# Designing a minibinder against a ribosomal-protein-serine acetyltransferase

The target is ribosomal-protein-serine acetyltransferase from Bacillales.

Target sequence: MELETNRLFIRPFQESDWSRLYDYARQTAVMHYIPGGALDKQGAKAFVRTNSGNNAKAFAVIEKHSDSLIGHIDFFDYFGGHTYEIGWVFDPKWQRRGFATEAAQACIEEGFSNIGLHRIVATCQPENIASWKLMETIGMRKEGFCRQCIPTRSGGWWDEYLYAILREEWAEKRLK

Starting binder: MKDYKKMDPDEAIKYIRELIDEFERGESGMTPEEMAEYLSEILEEAKERYGESQFSGNYYIYKKIHMYRKGKYFPLN

Modelled complex:
């Protein structure tokens, strides 16, 4: 998947991205809600390599003017080829400037217009307020609240929100 | 099945993705639960040898394991 917006490129990772990924993904606060937590250098290199080709499940977000890697979008088949999941991680230095919204909307448009998806979902912990507020900002609706559905390595349990948007809902909003 | 206990992190991740692809094409004989258990074993063996930090951010793999355990996935074939 290669996309262009007004301010962004969205593309598969390339090997040279690993150090820029590491700069934000090494931060515990950035990776707090991500399984496994912060990346080390080898983890960043591995992440880039596995997402550098036609089988990428995560995509680099590049700010055009600075040519900076500012975050990434997870975008992959969730269920049955007709439903994808979207997720995101953004560098704090680039947050609250509309970039995450712009990137996510472009992926949703690609999913519905070109891939031909029926539905796109996103999940997060209820405590990840920034994430589910972004889901609502891009037009997704909360469809589920699963209590204690994700085991942690410490023997605890996380809750999960499920948000979704249908192609017909997306199409109606576009025509406004 | 490959000897995943000798795989480095990149090989393990690649193998897990190949298994997911085969399963979702209906080319595996495993149930969703059997697949979730096998993928989890591969991940845990690799984490034990190389540390968890090398597998962070692989949200796709963790999400697929979670979904297969919940029985939400039905292969197309």

Every structure and every effect on binding described here is a computed prediction rather than a measurement.

## Helix 3 and its flanking loops

Q: Y60, on the binder's helix 3, rests against target K57 and F76. Is the interaction likely to be reinforced by Y60H?

A: Yes, it is predicted to be greatly reinforced, and this variant becomes the reference, the best design so far and the basis for further substitutions. H60 keeps both partners. Elsewhere, binder R17 and Q54 gain hydrogen bonds to target T50 and R49 respectively, while some helix 1 contacts lapse. A compact polar ring may let the binder settle more comfortably.

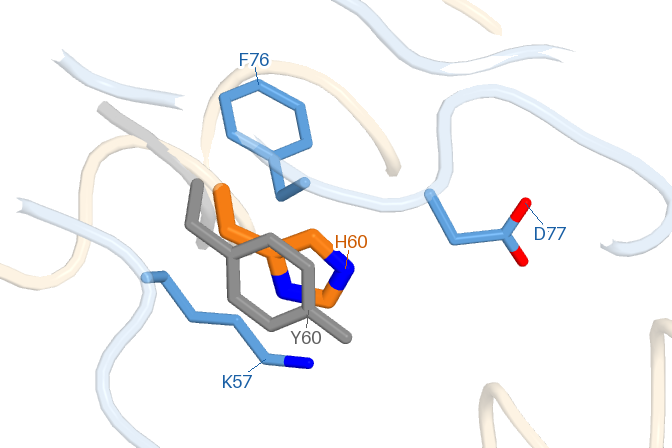
Y60H beside target K57, F76 and D77, with the old side chain gray, the new one orange and target residues blue. Throughout, dashed lines are the polar contacts of just the one model drawn; the discussion ignores those that don't recur across predictions.

Q: F74, in the binder's tail, has no steady target contact in the reference. Does F74L confer improved recognition in the model?

A: No, predicted recognition worsens sharply, and the binder cannot be placed reliably. The contacts do not explain why.

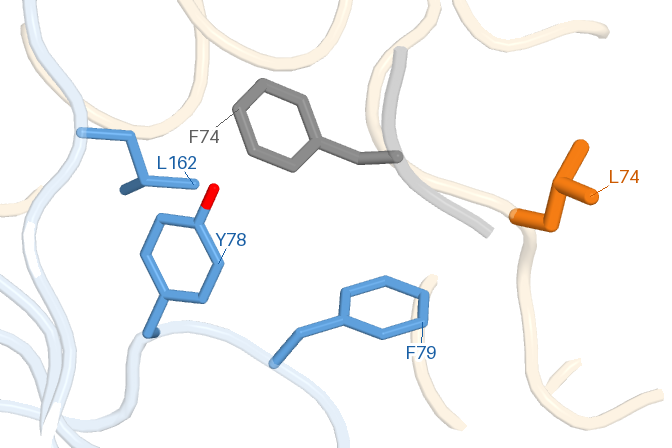
F74L overlaid on the reference pose, near target Y78, F79 and L162.

Q: S56, in the binder's loop before helix 3, lies against target G43. How is S56A expected to change binding?

A: It leaves predicted binding about as is, so S56 stays. Alanine also touches G43, suggesting that the hydroxyl is dispensable.

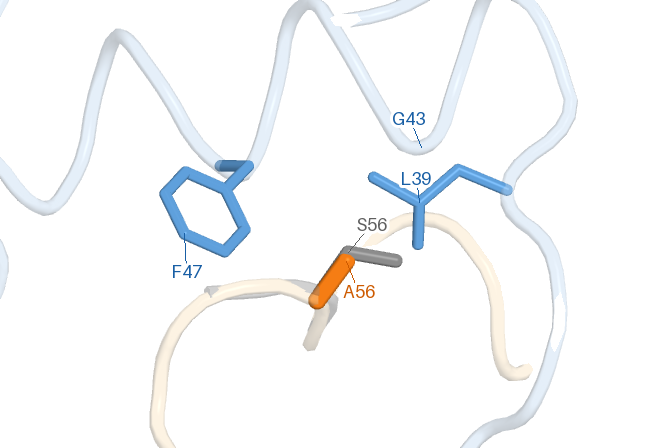
S56A beside target L39, G43 and F47.

Q: In the same loop, binder S53 hydrogen-bonds to target D40 and touches Q42. Is the S53E variant predicted to be a stronger binder?

A: No, it is modelled as much weaker, with no dependable placement. Glutamate probably trades a hydrogen bond for repulsion from the acidic D40.

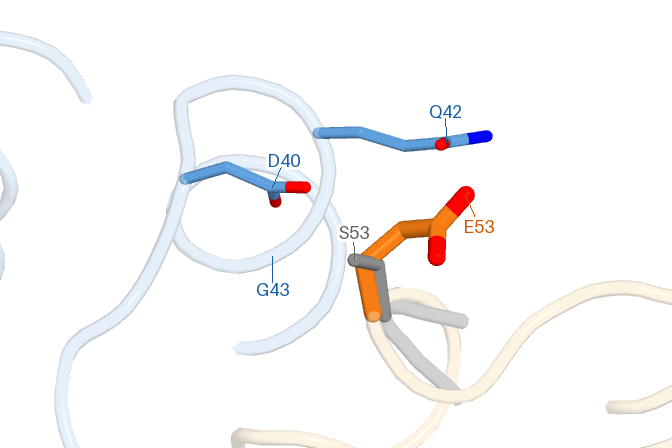
S53E overlaid on the reference pose, near target D40, Q42 and G43.

Q: Binder H60 sits against target K57 and F76. Can the H60L variant out-bind the reference in the prediction?

A: No, it is predicted to fall far short, and its position becomes uncertain. Hydrophobic bulk alone seems a poor replacement for a flat, polar ring.

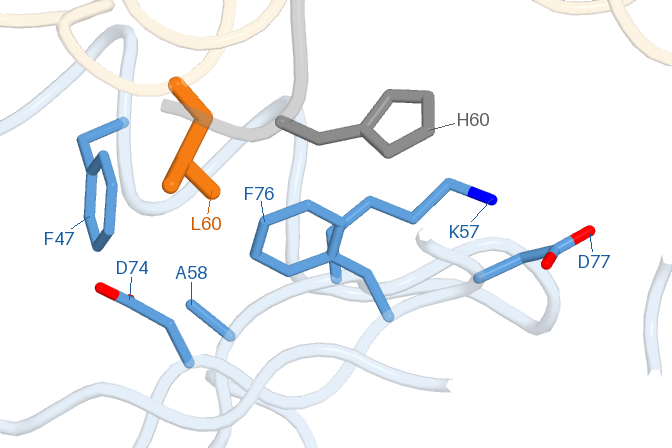
H60L among target F47, K57, D74, F76 and D77.

Q: H60W puts a larger ring in place of the one touching target K57 and F76. Is this variant expected to bind worse?

A: Yes, predicted binding is far worse, and no convincing complex emerges. Since histidine beats tyrosine, leucine and tryptophan, the site appears to favor a ring that is both small and polar.

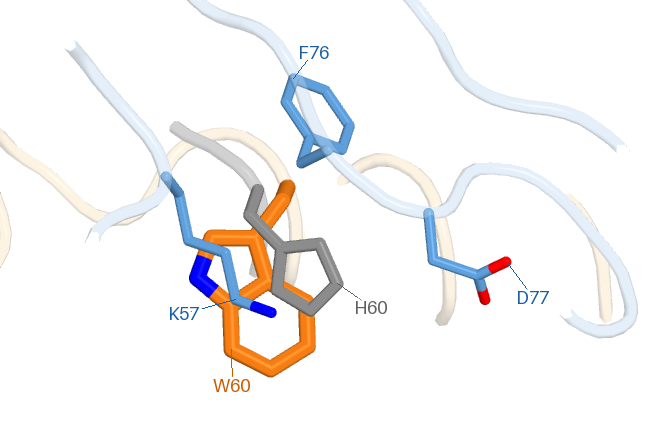
H60W beside target K57, F76 and D77.

Q: Binder Y62, on helix 3, leans on target P35. Is the interaction likely to be reinforced by Y62E?

A: No, it is predicted to be severely undermined, leaving the binding geometry unresolved. Aromatic rings stack well on proline, and a charged carboxylate probably cannot replace that surface.

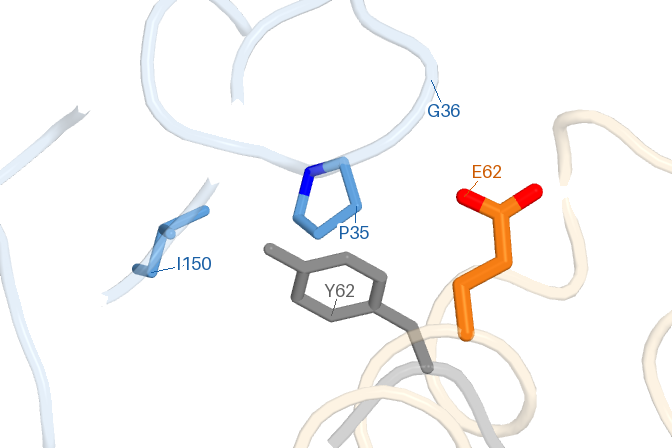
Y62E near target P35, G36 and I150.

Q: N77, at the binder's C-terminus, has no lasting contact with the target. Does N77R confer improved recognition in the model?

A: No; predicted recognition is essentially unaffected, and N77 stays. Arginine finds no steady partner either, presumably because it lies too far away.

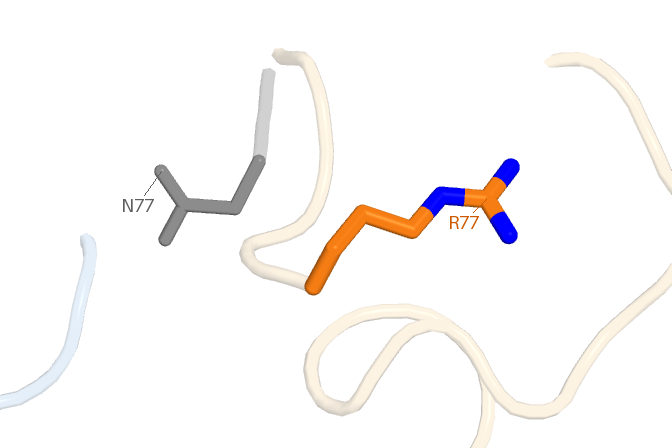
N77R with the reference binder overlaid on the new pose and no target residue close enough to draw.

Q: Binder H66, on helix 3, touches target I150. How is H66R expected to change binding?

A: It boosts predicted binding, so Y60H+H66R is the reference going into the next round. R66 still touches I150 and adds a salt bridge to target E160. Its long, positively charged side chain likely helps by reaching the acid without giving up the packing.

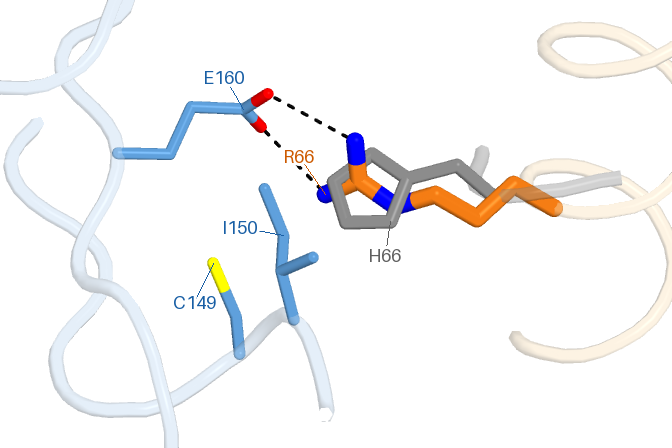
H66R beside target C149, I150 and E160.

## The loop facing the target's helix

Q: Binder S56 lies against target G43. Is the S56F variant predicted to be a stronger binder?

A: No, it is computed to be far weaker and has no well-defined position. Glycine lets a neighbor come close to the target's helix, so there is probably no room for a phenyl ring.

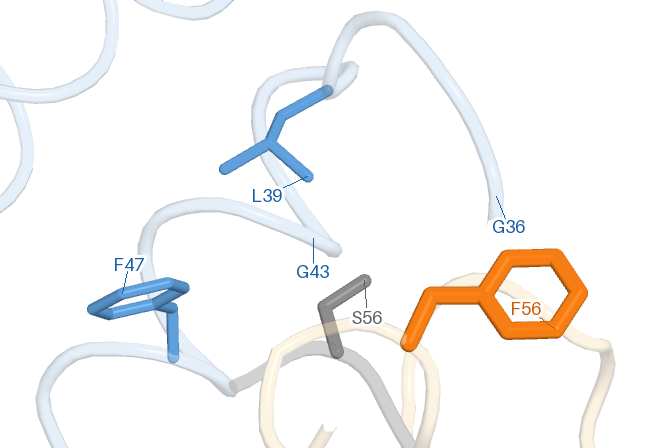
S56F overlaid on the reference pose, near target G36, L39, G43 and F47.

Q: Binder G57 hydrogen-bonds through its backbone to target N51. Can the G57K variant out-bind the reference in the model?

A: No, predicted binding falls far short, with no trustworthy arrangement of the pair. Lysine may crowd the target's helix, or the loop may need a backbone shape that glycine adopts more easily.

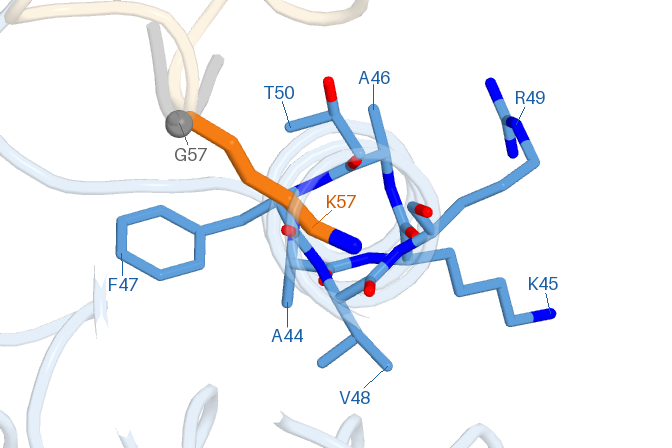
G57K overlaid on the reference pose, near target A46, F47, R49 and T50.

## Helices 1 and 3 and the loop before helix 3

Q: Binder K64, on helix 3, hydrogen-bonds to the backbone of target D77 and Y78. Is the interaction likely to be reinforced by K64M?

A: No, it is predicted to be badly undermined, and the binder's placement is doubtful. Methionine is similar in length but lacks the amino group, so the lost hydrogen bonds are the likely cause.

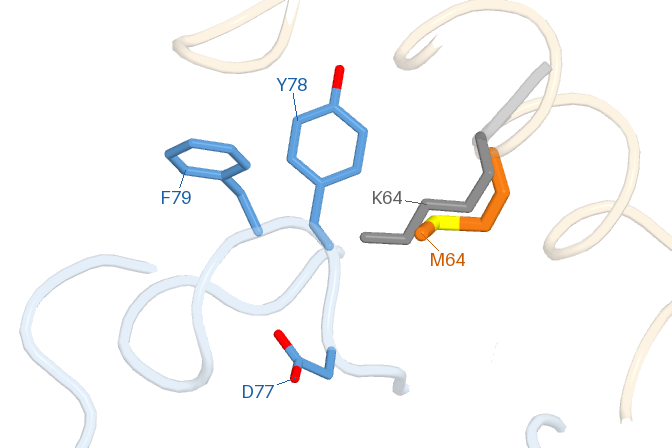
K64M beside target D77, Y78 and F79.

Q: One helical turn along, binder M67 rests on target Y78. Does M67R confer improved recognition in the prediction?

A: No, predicted recognition worsens greatly, although R67 keeps the Y78 contact and forms a salt bridge with target E85. The binder shifts, and its Y59 gains contacts while its R17, S56 and G57 lose links to target T50, G43 and N51 respectively. The new charge pair may pull the binder out of a better overall fit.

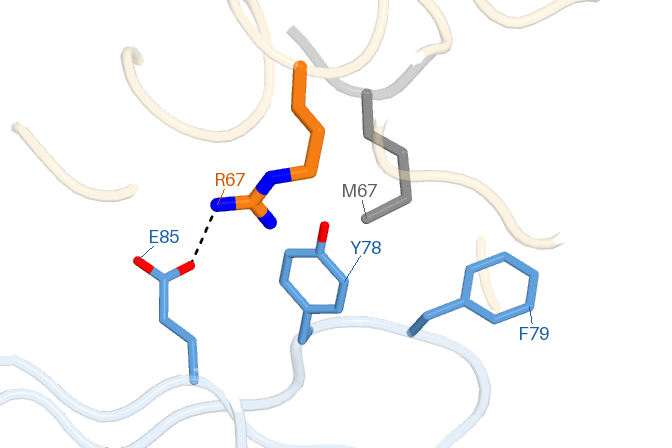
M67R beside target Y78, F79 and E85.

Q: Binder R17, on helix 1, hydrogen-bonds to the backbone of target T50 and N55 and to the T50 side chain. How is R17Y expected to change binding?

A: It heavily erodes predicted binding. Y17 lies against target K57 and makes none of those bonds. The binder moves, gaining some contacts but losing others with target G43, R49 and N51. Arginine's several hydrogen-bond donors probably anchor this side in a way tyrosine cannot.

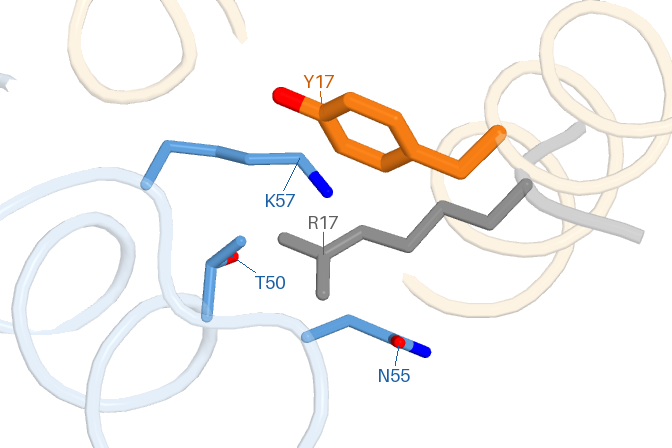
R17Y beside target T50, N55 and K57.

Q: S56L puts a branched side chain where the binder's loop meets target G43. Is this variant predicted to be a stronger binder?

A: No, it is modelled as much weaker, and its location is unclear. With alanine tolerated but leucine and phenylalanine both costly, size seems to be the constraint.

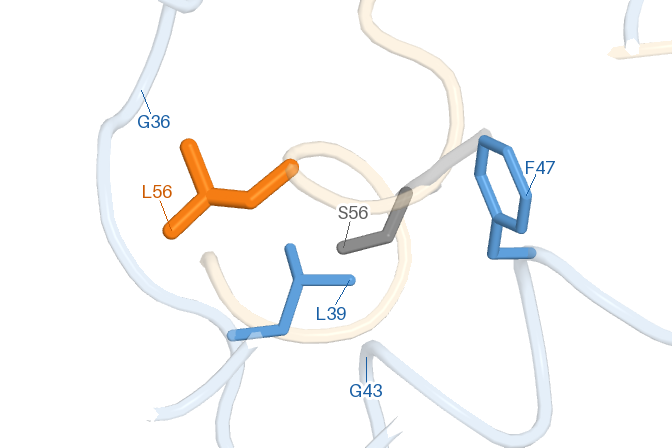
S56L among target G36, L39, G43 and F47.

Q: K64Y replaces the binder lysine that bonds to the backbone of target D77 and Y78. Can this variant out-bind the reference in the model?

A: No, it is predicted to fall short by a wide margin, without a settled binding mode. Like methionine, tyrosine lacks the flexible, charged tip that seems to suit these backbone carbonyls.

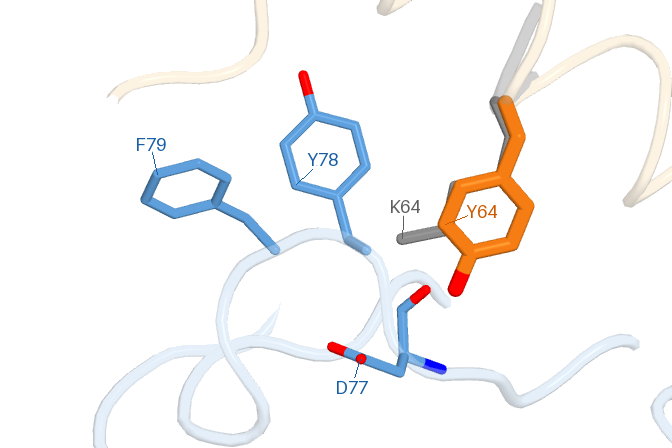
K64Y overlaid on the reference pose, near target D77, Y78 and F79.

Q: Binder K63, on helix 3, lies along target F76, forms salt bridges with target E85 and E160, and hydrogen-bonds to target T123. Is the K63H variant expected to bind worse?

A: Yes, predicted binding is far worse, and the complex is poorly defined. Histidine is shorter and mostly neutral, so it probably cannot satisfy this acidic patch.

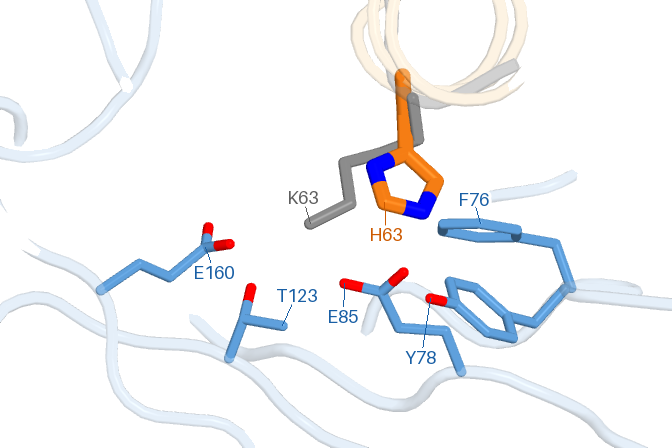
K63H overlaid on the reference pose, among target F76, Y78, E85, T123 and E160.

Q: Binder I13, on helix 1, only grazes target T50. Is the interaction likely to be reinforced by I13P?

A: No, it is predicted to be strongly undermined, with no reliable fit to the target. So slight a contact hardly explains this. More likely, proline distorts the helix that presents binder D10 and R17.

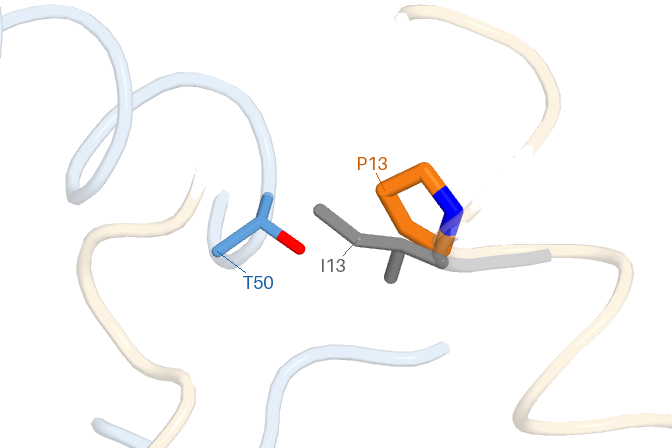
I13P overlaid on the reference pose, near target T50.

## The whole interface

The best design across all rounds is Y60H+H66R, which forms a confidently modelled interface and is predicted to bind far better than the starting binder.

Its sequence: MKDYKKMDPDEAIKYIRELIDEFERGESGMTPEEMAEYLSEILEEAKERYGESQFSGNYHIYKKIRMYRKGKYFPLN

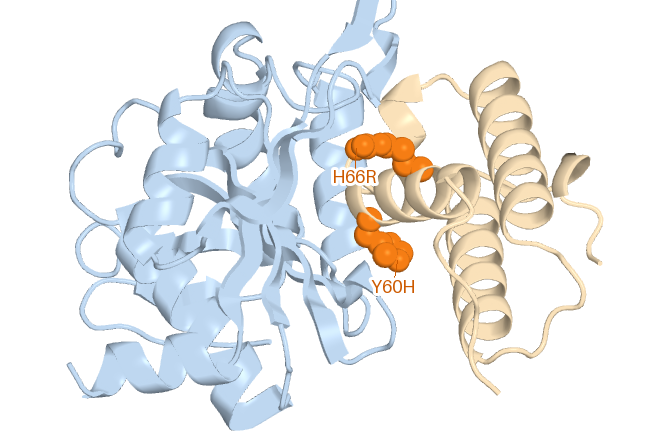
The whole final complex, with the target pale blue, the binder pale orange and the side chains of binder H60 and R66 as orange spheres.

The predictions favor a binder whose helix 3 brings long, positively charged side chains to the target: K63 for target E85 and E160, R66 for target E160, and K64 for the backbone of target D77 and Y78. Beside them, they favor a compact polar ring at binder position 60 against target K57 and F76, tyrosine at 62 on target P35, and methionine at 67 on target Y78. Binder Y59 also lies against target P35 and F76, though no round tests it.

Along the target's helix, the predictions favor small residues in the binder's loop: serine at 53, serine or alanine at 56, and glycine at 57. They also favor an unbroken helix 1, with R17 bonding to target T50 and N55. The binder's F74 is worth keeping despite its lack of a steady contact.

They disfavor bulk at binder positions 56 and 57, negative charge beside target D40 or P35, loss of the side chains at 17, 63 and 64, and proline in helix 1. Even a new salt bridge, as at binder position 67, can come with weaker predicted binding when the rest of the interface shifts.